Interviewer: The target is the bacterial transcriptional repressor NrdR.

Target sequence: MGGACEYEFELKNMRCPYCGNENSTVLESRSTGDSGEVRRRRECLKCKKRFTTYEKVGNIDLKVEKRSGELEEFSRDKLERGIQKACWKRGISEEEIESVVDEIEMKLLNRKSTTVKSTDIGKLVLTRLRKIDGVAYLRFASVYLDVDNLRDFKAVMEELEIKKAN

Starting nanobody, numbered sequentially along the chain: QVKLEESGGGLVQAGGSLRLSCAASGSVFMGAVGGWFRQAPGKEREFVADIYKISQETYYADSVKGRFTIYRDNYKNTVYLQMNSLKPEDTAVYYCNAFTFADFSEYWGQGTQVTVSS

Designer: Every structure and outcome here is a computed prediction, and no binding has been measured.

Interviewer: Does the p.Asn97Tyr variant still hold onto the target as well as before?

Designer: No, it's predicted to hold less well. Binder Asn97, in CDR3, only grazes target Lys85, and with tyrosine the binder has no reliable placement. The ring may be too bulky there.

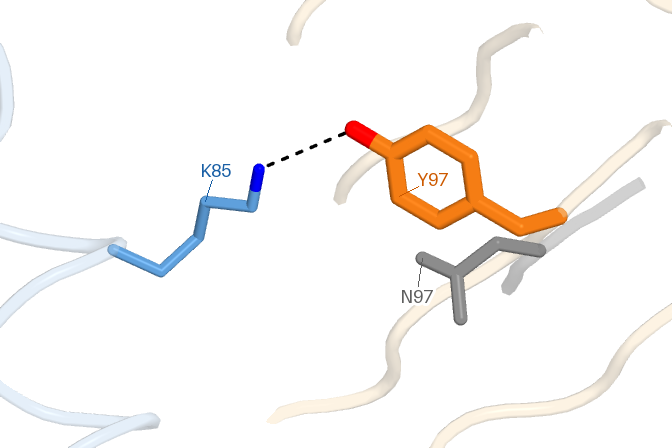
Close-up of p.Asn97Tyr and target Lys85, with the old side chain gray, the new one orange and the target blue. Dashes in these pictures mark polar contacts in a single prediction; the text follows the consensus of the predictions, so the two can differ.

Interviewer: Assume p.Gly31Lys/p.Ala32Lys/p.Glu57Ile were introduced. Is binding predicted to drop?

Designer: Yes, it's predicted to drop, and the pose becomes uncertain. In CDR1, Gly31 has no steady contact and Ala32 brushes target Ser142. In CDR2, Glu57 forms a salt bridge with target Arg139. Removing that bridge or adding positive charge near a basic surface could each contribute.

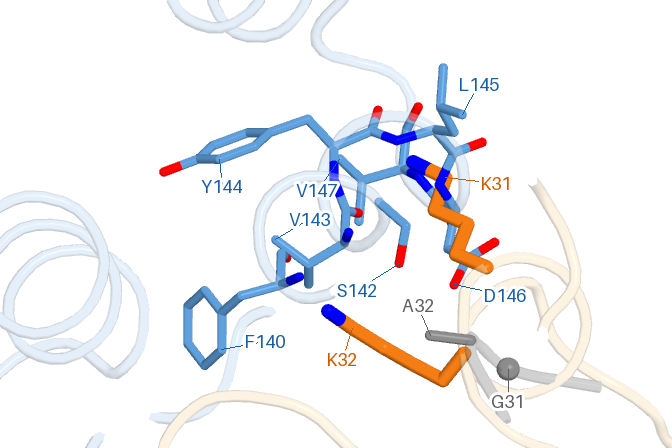
Close-up of p.Gly31Lys/p.Ala32Lys on the earlier pose, with target Phe140 and Ser142 through Val147.

Interviewer: Does p.Tyr59Met/p.Ser105Leu strengthen the binder's hold?

Designer: No, predicted binding gets weaker, with no dependable pose. CDR2's Tyr59 lies against target Trp88 and Lys89 and hydrogen-bonds to Arg139, while CDR3's Ser105 skims target Lys66 and Lys78. Methionine lacks tyrosine's ring and hydroxyl, but the leucine could also be responsible.

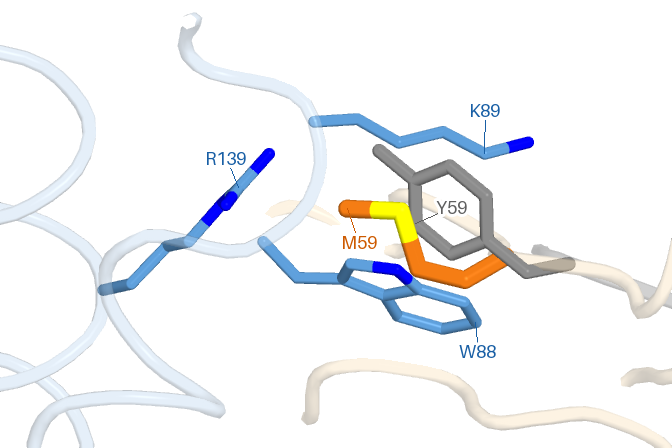
Close-up of p.Tyr59Met with target Trp88, Lys89 and Arg139.

Interviewer: Is binding enhanced by p.Tyr52Arg?

Designer: No, it's predicted to be diminished. Tyr52, in CDR2, hydrogen-bonds to the backbone of target Lys85 and rests against Trp88 and Arg139. The arginine variant finds no clear position, perhaps because this setting doesn't offset a positive charge near Arg139.

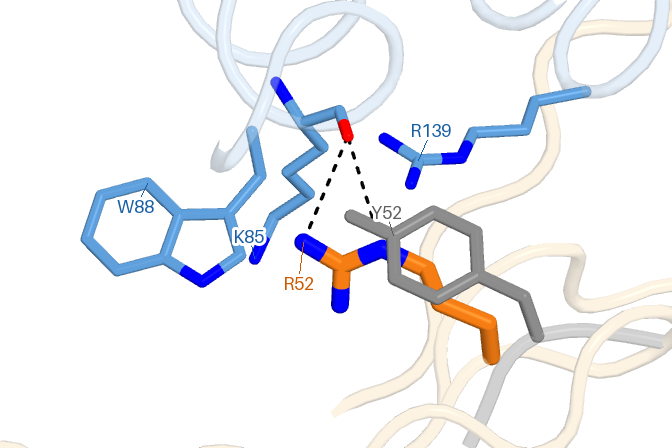
Close-up of p.Tyr52Arg with target Lys85, Trp88 and Arg139.

Interviewer: What happens to binding with p.Glu57Tyr?

Designer: It's expected to go down, and the placement is unreliable. Neutral tyrosine cannot replace the salt bridge to target Arg139. This mutation stands alone, so it suggests that the acid matters.

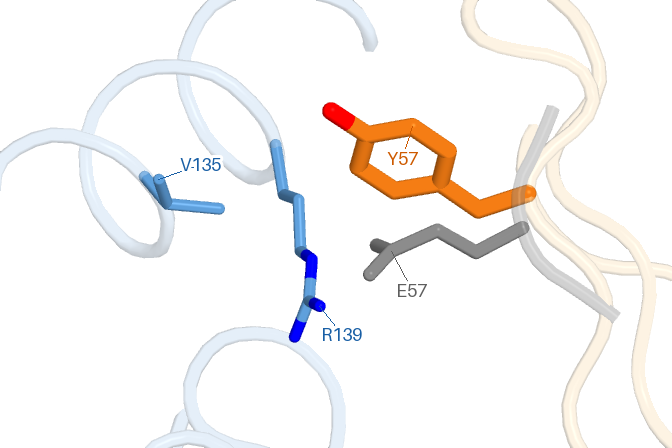
Close-up of p.Glu57Tyr with target Val135 and Arg139.

Interviewer: Does p.Phe101Asn/p.Ser105Thr hold on as well as the current lead?

Designer: No, the modelled hold is weaker and the pose unresolved. CDR3's Phe101 nestles among target Gly82, Lys85, Ala86, Arg139, Phe140 and Val143. Small, polar asparagine probably fills that space poorly, though the threonine at the lightly engaged position 105 isn't tested separately.

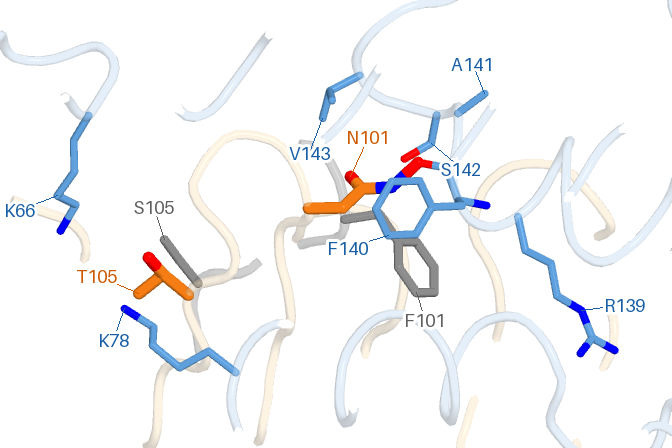
Close-up of p.Phe101Asn/p.Ser105Thr with target Lys66, Lys78 and Arg139 through Val143.

Interviewer: Assume p.Tyr52Ala/p.Phe101Ile were introduced. Is binding predicted to drop?

Designer: Yes, it's predicted to drop, and no convincing complex emerges. Alanine cannot reach the target's Lys85 backbone as Tyr52 does, and isoleucine is hydrophobic but lacks Phe101's flat face. Either lost ring could account for it.

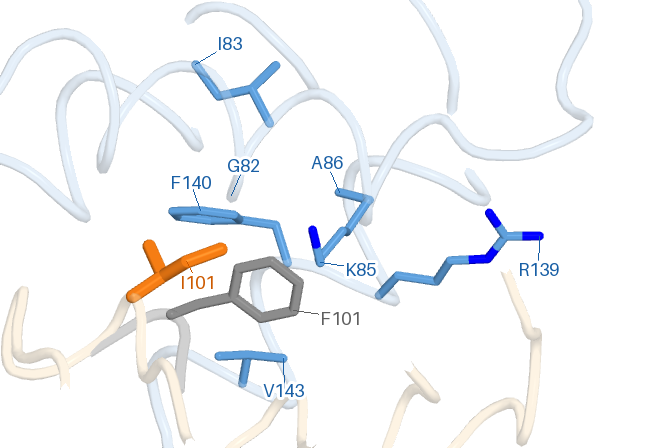
Close-up of p.Phe101Ile with target residues including Gly82, Ala86, Phe140 and Val143.

Interviewer: Does p.Gly31Tyr/p.Phe104Glu strengthen the hold?

Designer: No, computed binding gets weaker, leaving the pose in doubt. Gly31 has no steady partner, but CDR3's Phe104 sits against target Lys78, Leu79, Gly82, Ile121 and Phe140. A charge in that largely hydrophobic pocket is the likelier problem, although the tyrosine may contribute.

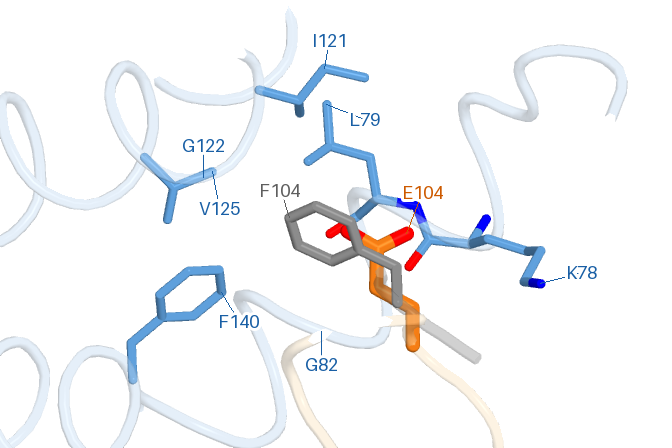
Close-up of p.Phe104Glu with target residues including Leu79, Ile121, Val125 and Phe140.

Interviewer: Is binding enhanced by p.Ala32Asn?

Designer: Yes, it's predicted to be enhanced. Where alanine only brushes target Ser142, asparagine's amide hydrogen-bonds to it, which plausibly explains the gain. Binder Ser55 also meets target Phe153, while Phe101 loses contact with target Val143. This variant becomes the current lead.

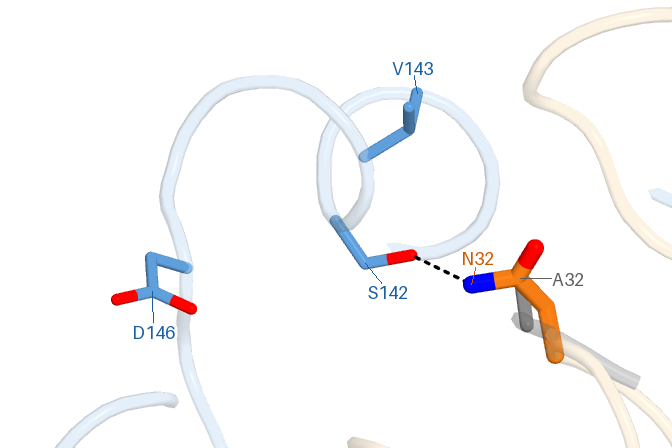
Close-up of p.Ala32Asn with target Ser142, Val143 and Asp146.

Interviewer: What happens to binding with p.Asn32Arg/p.Phe101Tyr?

Designer: It's expected to go down sharply, with no trustworthy pose. Long, charged arginine replaces the amide bonded to target Ser142, and tyrosine adds a hydroxyl to the ring lying against target Ala86 and Phe140. Either could be a poor fit.

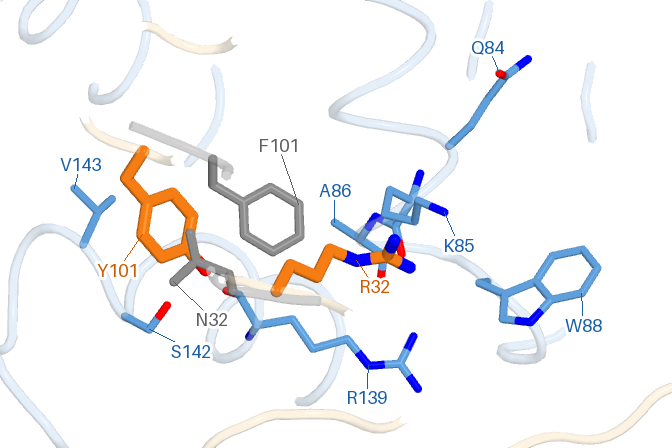
Close-up of p.Asn32Arg/p.Phe101Tyr on the earlier pose, with target residues including Lys85, Ala86, Arg139 and Ser142.

Interviewer: Does p.Lys53Asn/p.Phe99Leu hold on as well as before?

Designer: Yes, about as well in the prediction. CDR2's Lys53 gives up only a glancing contact with target Asp148, and leucine at CDR3 position 99 covers target Gly82 and Lys85 as phenylalanine does, so a ring seems optional. Binder Asp50 gains a salt bridge to target Lys85 and Phe104 reaches target Val125, but the current lead stays.

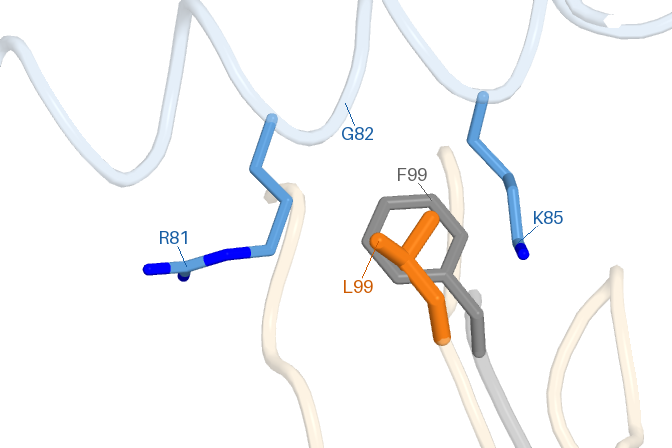
Close-up of p.Phe99Leu with target Arg81, Gly82 and Lys85.

Interviewer: Assume p.Tyr52Arg/p.Thr100Glu/p.Phe104Trp were introduced. Is binding predicted to drop?

Designer: No, it's predicted to rise greatly, and this becomes the current lead. The pose shifts. Trp104 keeps phenylalanine's pocket contacts, adds target Gly82, Ile83 and Val125, and hydrogen-bonds through its backbone to target Lys66 and Lys78. Arg52 retains the bond to the target's Lys85 backbone but sits near the like-charged Arg139. CDR3 position 100 has no steady contact before or after.

Binder Phe37 now meets target Arg81, and binder Asp50 pairs with Lys85 and touches Trp88. Binder Asn32, Ile54 and Ser55 lose their contacts with target Ser142, Val147 and Phe153, respectively. Fuller pocket filling is a plausible cause, especially as Arg52 alone fares worse, but no variant isolates the tryptophan.

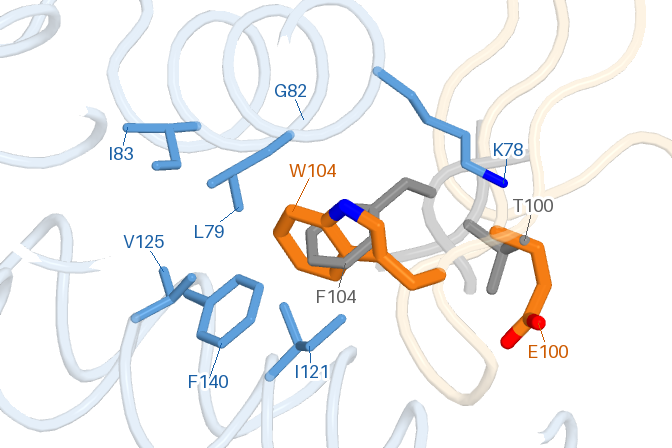
Close-up of p.Thr100Glu/p.Phe104Trp with target residues including Leu79, Ile83, Ile121, Val125 and Phe140.

Interviewer: Does p.Asn32Thr/p.Tyr59His strengthen the hold?

Designer: No, predicted binding gets much weaker, and the binder has no settled position. In the current lead, Asn32 rests on target Val143, and Tyr59 on target Trp88 and Lys89. Branched threonine or the smaller histidine ring might spoil those fits.

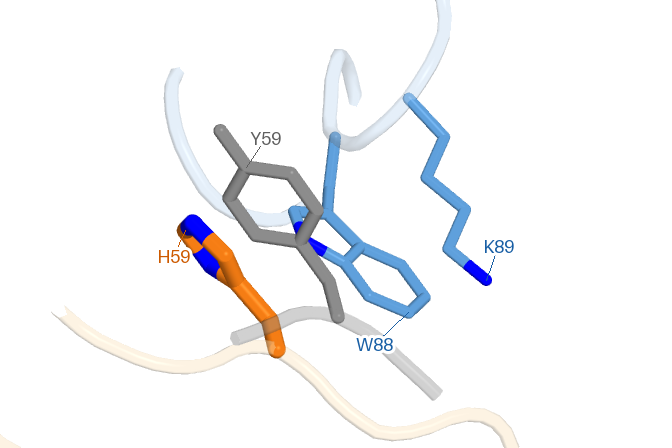
Close-up of p.Tyr59His with target Trp88 and Lys89.

Interviewer: Is binding enhanced by p.Asn32Arg alone?

Designer: No, it's predicted to be greatly diminished, without a credible pose. The space beside target Val143 accommodates asparagine but apparently not a long, positive side chain. That fits the earlier variants with lysine or arginine here.

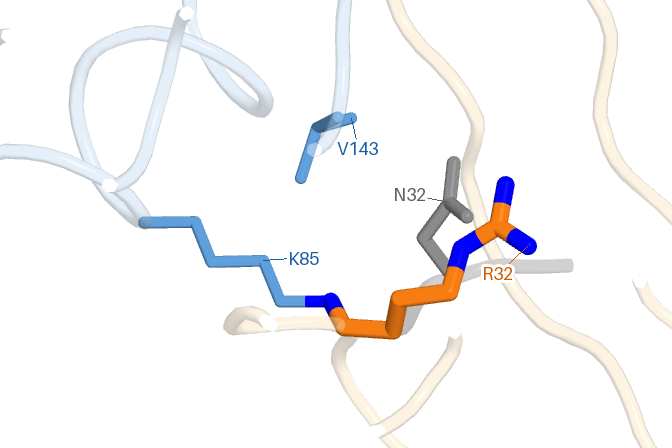
Close-up of p.Asn32Arg with target Lys85 and Val143.

Interviewer: What happens to binding with p.Gly31Ile/p.Ala102Gln?

Designer: It's expected to go up, making this the current lead. CDR3's Ala102 offers only a backbone hydrogen bond to target Arg67. Glutamine bonds to Arg67 and to the backbone of target Tyr144, and also lies against that tyrosine. Binder Trp104 stops packing against target Lys78. Position 31 still has no steady contact, so glutamine's reach is the likelier explanation, though an indirect effect of isoleucine remains possible.

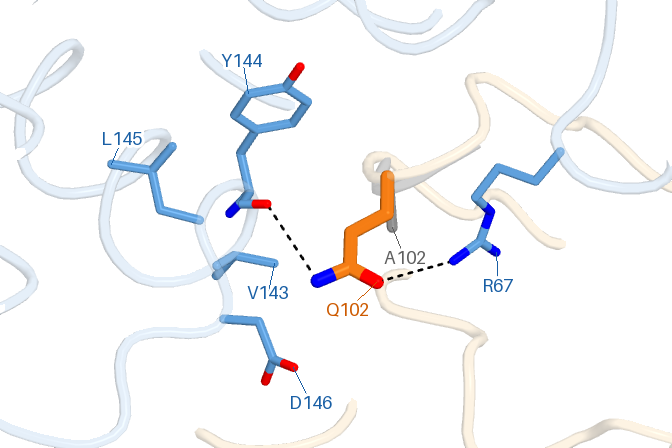
Close-up of p.Ala102Gln with target Arg67 and Val143 through Asp146.

Interviewer: Does p.Val28Ile/p.Lys53Pro hold on as well as before?

Designer: No, it's predicted to hold far less well. Neither CDR1 position 28 nor CDR2 position 53 steadily touches the target, before or after. Binder Trp104 regains its packing with target Lys78, but Asn32 loses target Val143 and Asp50 stops packing against target Trp88. The contacts hardly explain so large a fall. Proline may distort CDR2, given that an earlier variant tolerates asparagine there.

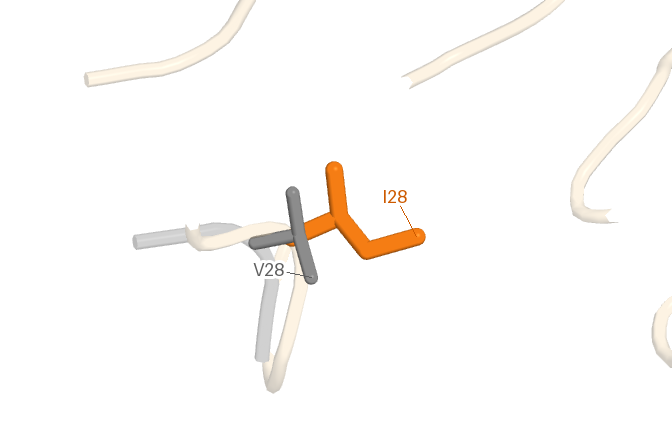
Close-up of p.Val28Ile, with no target residue near enough to be drawn.

Interviewer: Assume p.Met30Ser were introduced. Is binding predicted to drop?

Designer: Yes, it's predicted to drop steeply. CDR1's Met30 only grazes target Arg67, and serine makes no steady contact. Binder Phe37 and Asp50 lose their packing against target Arg81 and Trp88, respectively, and Arg52 is no longer close to target Arg139. Methionine may support the loops' shape, since its own contact seems too slight to explain this.

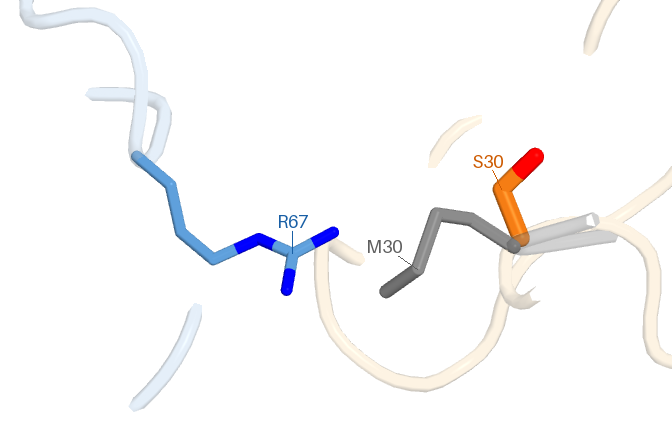
Close-up of p.Met30Ser with target Arg67.

Interviewer: Which design comes out best overall?

Designer: The one carrying p.Gly31Ile/p.Ala32Asn/p.Tyr52Arg/p.Thr100Glu/p.Ala102Gln/p.Phe104Trp. It's predicted to bind far better than the start, with a confidently modelled interface.

Its sequence is: QVKLEESGGGLVQAGGSLRLSCAASGSVFMINVGGWFRQAPGKEREFVADIRKISQETYYADSVKGRFTIYRDNYKNTVYLQMNSLKPEDTAVYYCNAFEFQDWSEYWGQGTQVTVSS

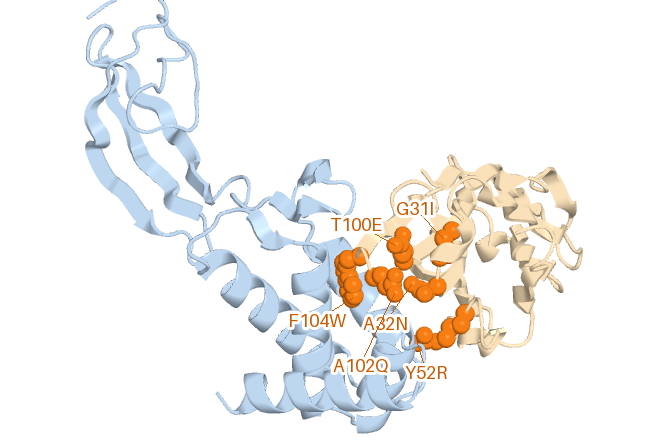
The whole final complex, with the target pale blue, the binder pale orange and side chains that differ from the start as orange spheres.

Interviewer: So what does this target want from a binder?

Designer: The predictions favor large hydrophobic rings from CDR3 against the target's helices. Binder Trp104 fills the pocket around target Leu79, Ile83, Ile121, Val125 and Phe140, with Phe101 alongside at Ala86 and Val143. Position 99 appears to accept phenylalanine or leucine.

Around that core, they favor acids facing the target's basic residues. In the best design, binder Asp50 pairs with Lys85, Glu57 with Lys89 and Arg139, Glu100 with Arg67, and Glu106 with Arg81. Neutral amides suit binder positions 32, 97 and 102, and Tyr59 covers target Trp88 and Lys89 in their loop.

The predictions argue against long positive side chains at binder position 32, bulk at 97, removing the acid at 57 and, less certainly, putting polar groups in the core or proline at 53. Arg52 appears acceptable only alongside other mutations, and Met30 is best kept even though it scarcely reaches the target.